User: The target is acetolactate synthase from Rhodobacterales: MIQKAQISSVCALLAATSVQAQSMIEVPSGQPVTFQDVIWEAEGDENTYRFRYIAPEIARDGGSIDFDEAEGDLRYLCEQSALPALKRKERPVARIVITLSDRPVAFGETDPQATQFFDSYTPQGNSCIWEGF

The starting binder is a nanobody: EVQLVESGGRLVRTGGSLRLSCAASGFTSSIRVMGWFRQAPGKEREVVAAIKTSSGEATHASFVKGRFTISRDNAKNTVYLQMNSLKPEDTAVYYCAAMTYSGGPYLENYDYWGQGTQVTVSS

Folding the sequences together gives this model.
Amino acid sequence: MIQKAQISSVCALLAATSVQAQSMIEVPSGQPVTFQDVIWEAEGDENTYRFRYIAPEIARDGGSIDFDEAEGDLRYLCEQSALPALKRKERPVARIVITLSDRPVAFGETDPQATQFFDSYTPQGNSCIWEGF
Amino acid sequence: EVQLVESGGRLVRTGGSLRLSCAASGFTSSIRVMGWFRQAPGKEREVVAAIKTSSGEATHASFVKGRFTISRDNAKNTVYLQMNSLKPEDTAVYYCAAMTYSGGPYLENYDYWGQGTQVTVSS
């Protein structure tokens, strides 16, 4: 008689515990960086992959990292995080965009309080070549 | 807010040279990239060249390879486009643009644009 009802309740509670298995990504500035997600955009025959990362220290209020300090991190993430992941999946890639945000922002939305730094690159071998757009 | 003013567009002969200037004013410390774009009648606007304000790293569109060079005067918040070996197909309105951080919906967008300067290359 005992514990049969408890089994049913346990199923409902288990969904709440998978949390922050986020791995910190080491970057040249030493700031904390974690991966957020990847957005794939196809435009004609070209594929753009937007790799989005969270970097709290770039915040305008209280952050210790400005764009000049983070610029090397952007290229590093392209070359050591994004490009290897795309090569493992054998995805055709015309363009990689690397984004740092001090907080999560839904893709396509504006948050005036968020600080975001980004650069776009063309992959060339194992390197990311900066694009101006 | 940032304001951009282009100058230097004019009529030149095929094979000639021209230098465009773009002066930035206002909150220029927020500018991360400056670029040149062009639009010919009936065509979509296209990138010509871009330069980072931090490092001076520059890129150029393949169709201007070896002919056009973007440069920047850090002290004056001014970018230039040196245009050599001009062809009739380079005829367009040339626009200066600046990319700042804004948190907007498209992270690559150039946020500020000048009014444009006309370049005409005659045969």

Where do they meet?

Expert: The site spans target strands carrying R50, F118, D119 and W130, a helical stretch with F67, E71 and R75, and the tail ending in G132 and F133. All three nanobody CDR loops reach it, as does framework residue V47. Numbering runs sequentially along each chain, not by an antibody scheme. All structures and binding effects here come from computation rather than measurement.

User: What does V33L in the binder's CDR1 do?

Expert: The mutant is predicted to bind worse than the starting design, which remains the baseline. V33 rests against target W130, and leucine may be too long for that space, though the mutant has no reliable pose to confirm it.

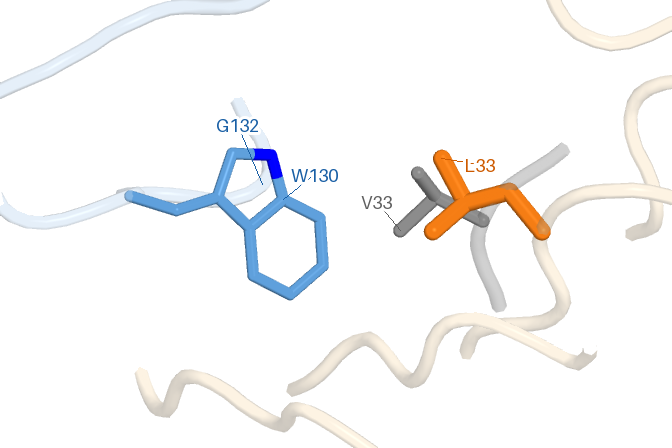
V33L beside target W130 and G132, with the old side chain gray, the new one orange and target residues blue. Dashes in these pictures mark polar contacts in a single prediction; the description keeps to bonds found in a majority of the models.

User: And E57I in CDR2?

Expert: It is a predicted loss. Binder E57 forms a salt bridge with target R75 and lies against target W130. The mutant's placement is uncertain, but isoleucine cannot pair with a charge, a plausible cost.

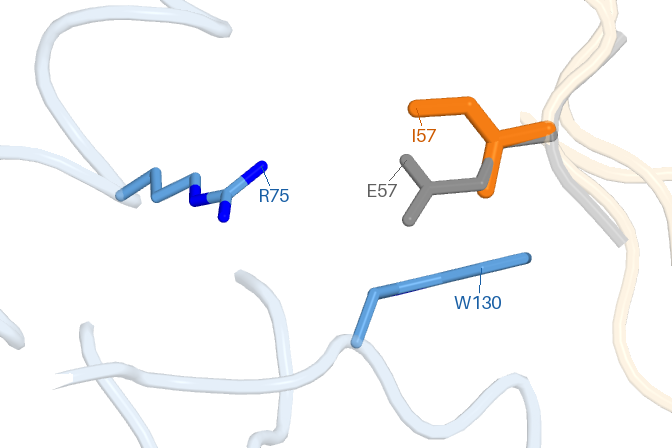
E57I with target R75 and W130.

User: What about K52I, in the same loop?

Expert: That is inferior by the score. Binder K52 lies along target W130 and forms salt bridges with target E71 and D119, despite the positive R75 nearby. No dependable pose emerges for isoleucine; losing the bridges probably outweighs any relief from repulsion.

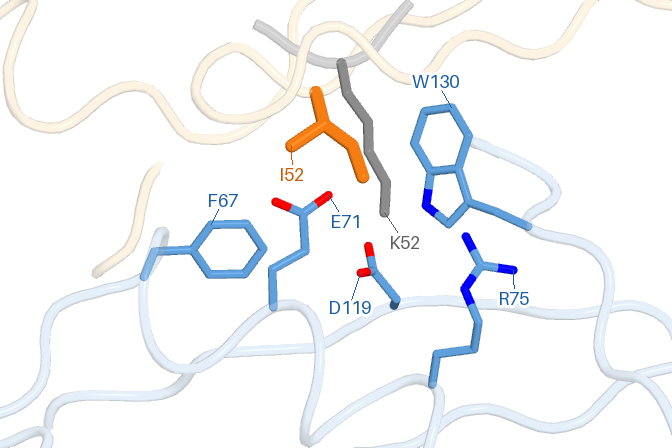
K52I among target F67, E71, R75, D119 and W130.

User: How do R32V in CDR1 and P105H in CDR3 fare together?

Expert: Predicted binding is about unchanged, so the baseline stays. Binder R32 touches target F67 and F118, hydrogen-bonds to the F118 backbone and pairs with D119; valine keeps only F67. Binder P105 meets target G108, while histidine finds no steady partner. The contacts don't explain why these losses cost so little.

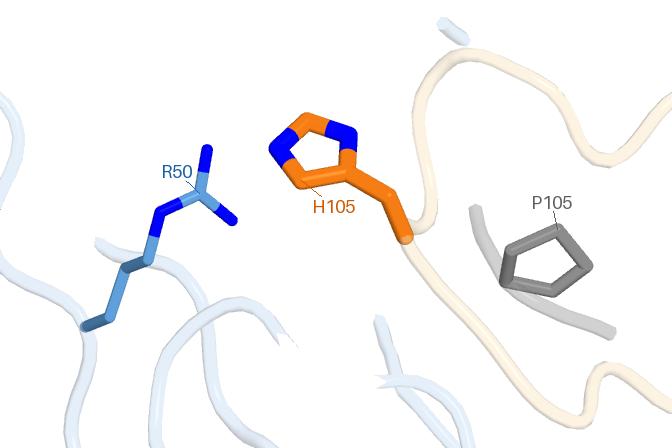
P105H near target R50, with the old binder laid onto the new pose.

User: And R32H alone?

Expert: This mutant is predicted to bind better and becomes the baseline. Histidine keeps the packing against target F67 and F118 and the bond to the F118 backbone, while the salt bridge to D119 becomes a hydrogen bond. A compact polar ring may suit this aromatic patch, with less flexibility to surrender than arginine.

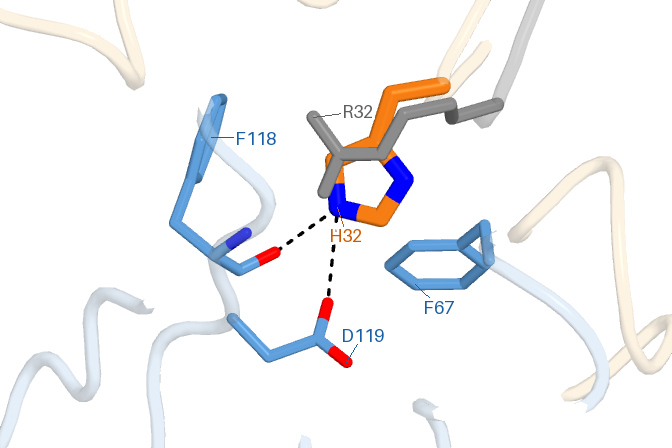
R32H with target F67, F118 and D119.

User: What happens with V33T plus G104A in CDR3?

Expert: The pair gives a predicted loss. Threonine still meets target W130, while alanine loses glycine's faint touch on target T110. Binder P105 gains contact with target Q116, and binder Y106 with target F107 and the G108 backbone. A hydroxyl may suit the tryptophan less than a methyl does, but neither mutation is isolated.

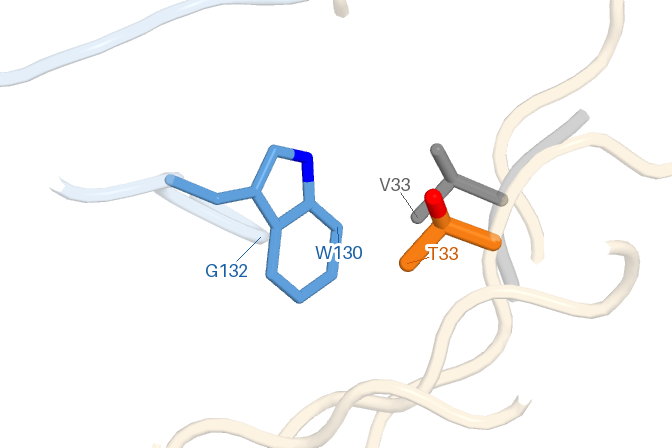
V33T beside target W130 and G132.

User: How about K52L with T100Y in CDR3?

Expert: It is predicted to bind far worse, and cannot be placed reliably. Leucine cannot replace lysine's salt bridges to target E71 and D119. Binder T100 only grazes target F118, and a bulky tyrosine there could add to the damage.

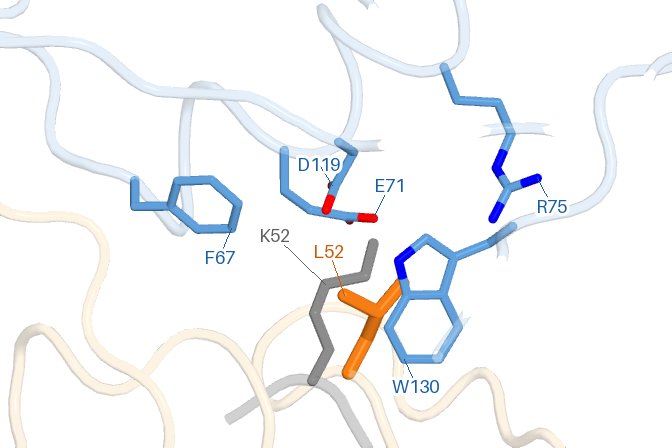
K52L among target F67, E71, R75, D119 and W130.

User: What does S55K in CDR2 do?

Expert: It is about level by the score and is not kept. In the baseline, binder S55 hydrogen-bonds to target E71, whereas lysine merely brushes D68 and E71. Binder Y106 gains packing on target R50 and F107, and binder A50 loses target F133. A positive charge near these acids apparently isn't enough by itself.

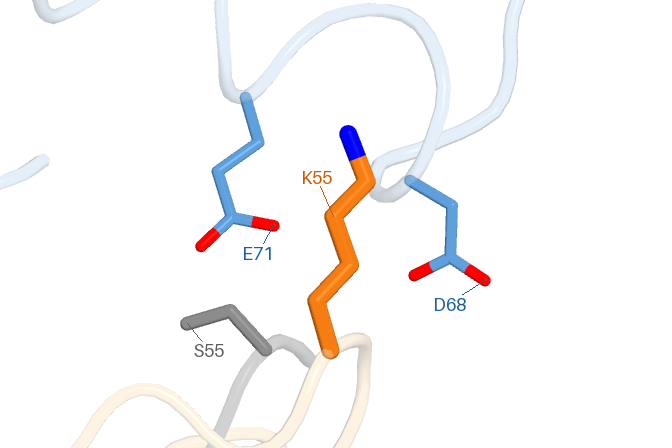
S55K with target D68 and E71.

User: And A58L in CDR2 with Y106I in CDR3?

Expert: Together they are inferior by the score. Binder A58 has only slight contact with target W130, as does binder Y106 with target R50. With no trustworthy mutant pose, such marginal contacts leave the result unexplained.

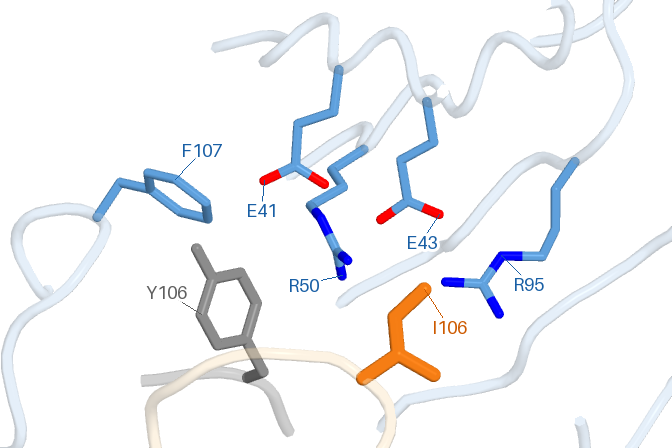
Y106I near target E41, E43, R50, R95 and F107, with the mutant laid onto the earlier design's pose.

User: What comes of H32Y with T100G?

Expert: A predicted loss, with no settled pose. Tyrosine may not reproduce histidine's hydrogen bonds to target D119 and the F118 backbone, and glycine may loosen CDR3 where threonine skims F118. Either could be responsible.

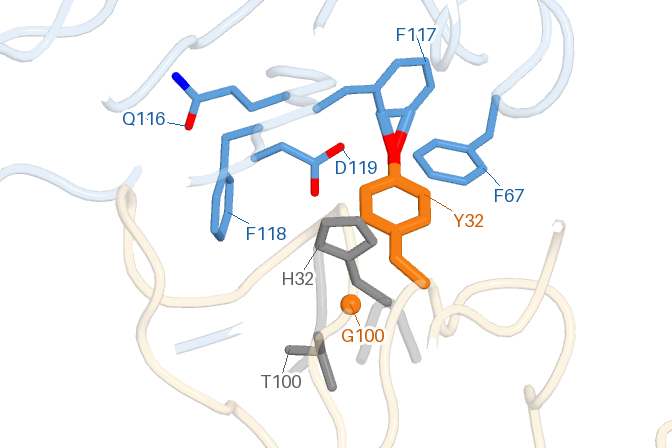
H32Y and T100G with target F67 and Q116 through D119.

User: What about G104E and Y106R, both in CDR3?

Expert: This mutant is predicted to bind far better and is the new baseline. Where glycine hardly reached target T110, E104 forms a salt bridge with target R50 and packs against V97. Binder R106 sits near that same R50, a like charge replacing tyrosine's light touch.

The pose also shifts. Binder K52 gains packing on target E71, and binder P105 on target D119 and G132, while binder H32 loses target F118 and binder S54 loses target F67. The new salt bridge is an appealing explanation, but the mutations' shares cannot be separated.

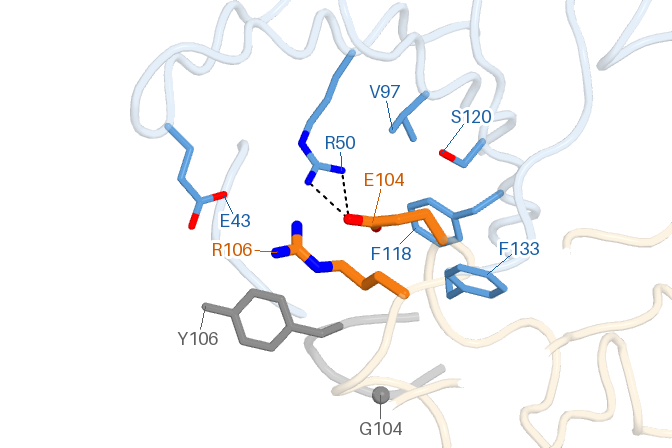
G104E and Y106R with target E43, R50, V97 and F118, the old binder laid onto the new pose.

User: How does K52V fare on this baseline?

Expert: It brings a large predicted loss. Binder K52 still bridges target E71 and D119 beside W130. The mutant has no reliable pose, and valine presumably lacks both the reach and the charge for that job.

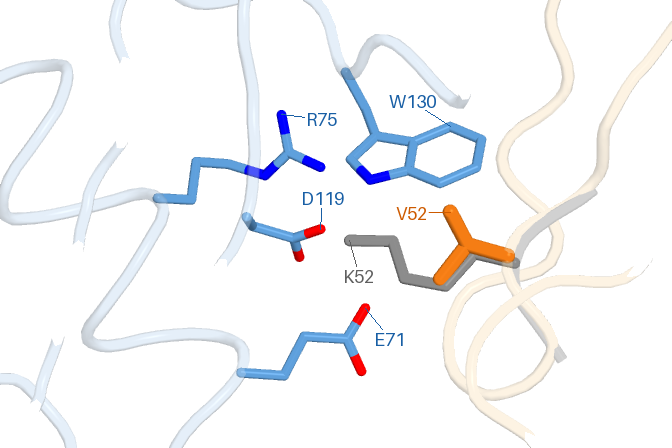
K52V with target E71, R75, D119 and W130, the mutant laid onto the earlier design's pose.

User: And H32N with K52N?

Expert: That pair is far inferior by the score, and its placement is uncertain. Binder H32 touches target F67 and hydrogen-bonds to D119, and asparagine removes its ring. At binder position 52, asparagine is polar but short and neutral. Forfeiting the salt bridges would fit the other K52 results, though H32N may contribute.

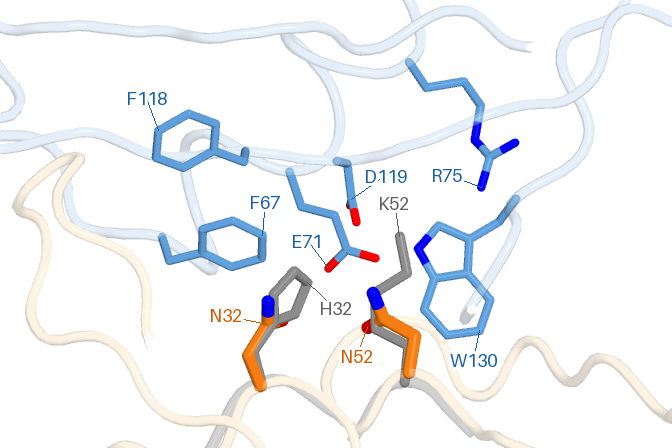
K52N and H32N near target F67, E71, D119 and W130, the mutant laid onto the earlier design's pose.

User: What do I51L in CDR2 and Y101P in CDR3 do?

Expert: They yield a predicted gain, and both join the baseline. Binder position 51 only grazes target W130 with either side chain. Proline keeps tyrosine's contact with target F67, adds F117, and makes a backbone-to-backbone hydrogen bond with F118. Having no amide hydrogen, it must accept that bond through its carbonyl. Its ring may hold the loop against the strand, although an effect of I51L cannot be excluded.

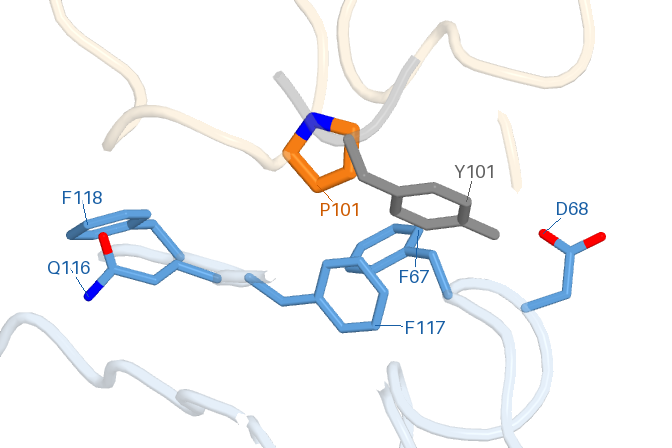
Y101P with target F67, D68, Q116, F117 and F118.

User: How about A50V and E57D in CDR2?

Expert: The mutant is predicted to bind worse. Valine keeps alanine's contacts with target G132 and F133 and adds W130. Aspartate retains glutamate's salt bridge to target R75 and its contact with W130. The contacts offer no clear cause; crowding or the shorter acid's reach are possibilities.

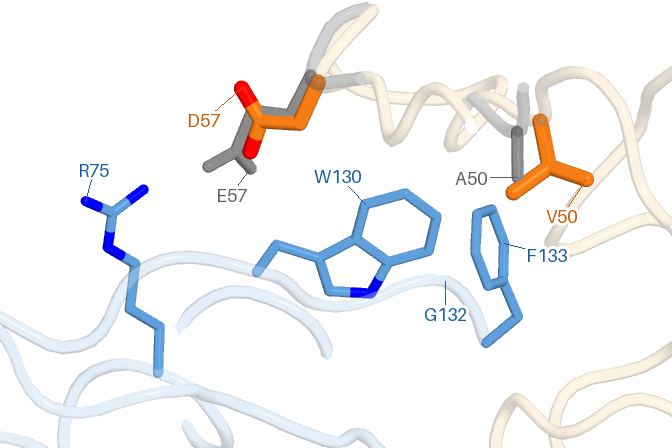
A50V and E57D with target R75, W130, G132 and F133.

User: And A58M with P101I?

Expert: The predicted loss is large, with no dependable pose. Binder A58 scarcely meets target W130, whereas binder P101 sits against target F67 and F117 and bonds to the F118 backbone. Removing proline's constraint could undo that fit, but both mutants that enlarge A58 fare badly, so methionine may matter too.

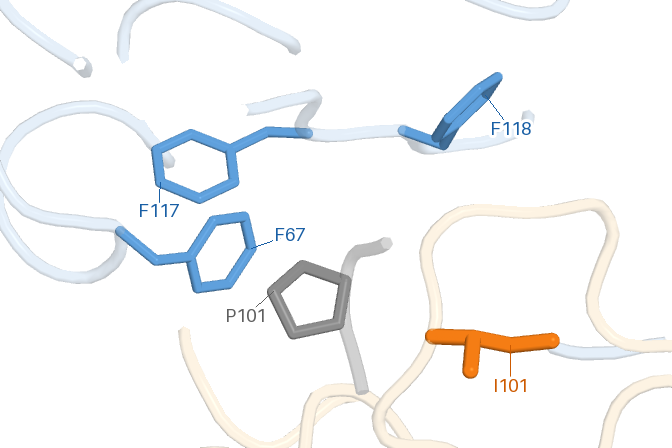
P101I with target F67, F117 and F118, the mutant laid onto the earlier design's pose.

User: What does K52Y do?

Expert: It is predicted to bind far worse and has no convincing pose. Tyrosine could in principle stack on target W130, but it offers no positive charge to E71 and D119, the likely shortcoming of every replacement tried here.

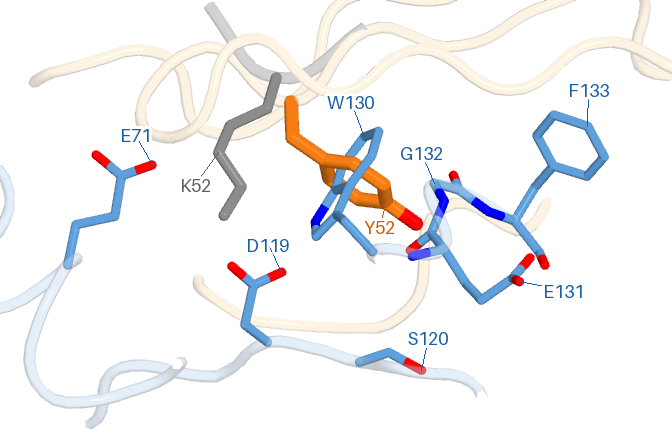
K52Y near target E71, D119 and W130, the mutant laid onto the earlier design's pose.

User: Which design is best overall?

Expert: The one carrying R32H, I51L, Y101P, G104E and Y106R: EVQLVESGGRLVRTGGSLRLSCAASGFTSSIHVMGWFRQAPGKEREVVAALKTSSGEATHASFVKGRFTISRDNAKNTVYLQMNSLKPEDTAVYYCAAMTPSGEPRLENYDYWGQGTQVTVSS

It is predicted to bind far better than the start, and its interface is modelled with confidence.

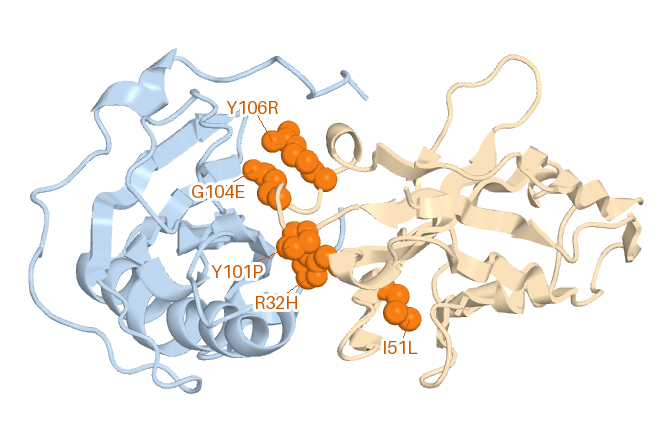
The whole final complex, with the target pale blue, the binder pale orange and side chains that differ from the start as orange spheres.

User: What does this target want from a binder?

Expert: The predictions favor matched charges around an aromatic surface. The clearest preference is lysine at binder position 52, between target E71 and D119. They also favor glutamate at binder 57, facing target R75, and at binder 104, facing target R50, though E104 is assessed only alongside R106.

For packing, they favor small nonpolar side chains: binder V33 on target W130, and binder V47 and A50 on target F133. Histidine at binder 32 serves target F67 and D119, while proline at binder 101, introduced with L51, fits against target F117 and the F118 backbone. Binder T59, P105 and Y110 hold the target's tail in the model.

They argue against neutral replacements for binder K52, isoleucine at 57 and leucine at 33. Paired mutations also suggest caution about enlarging binder A50 or A58, or replacing P101. Extra contacts alone do not ensure a predicted gain.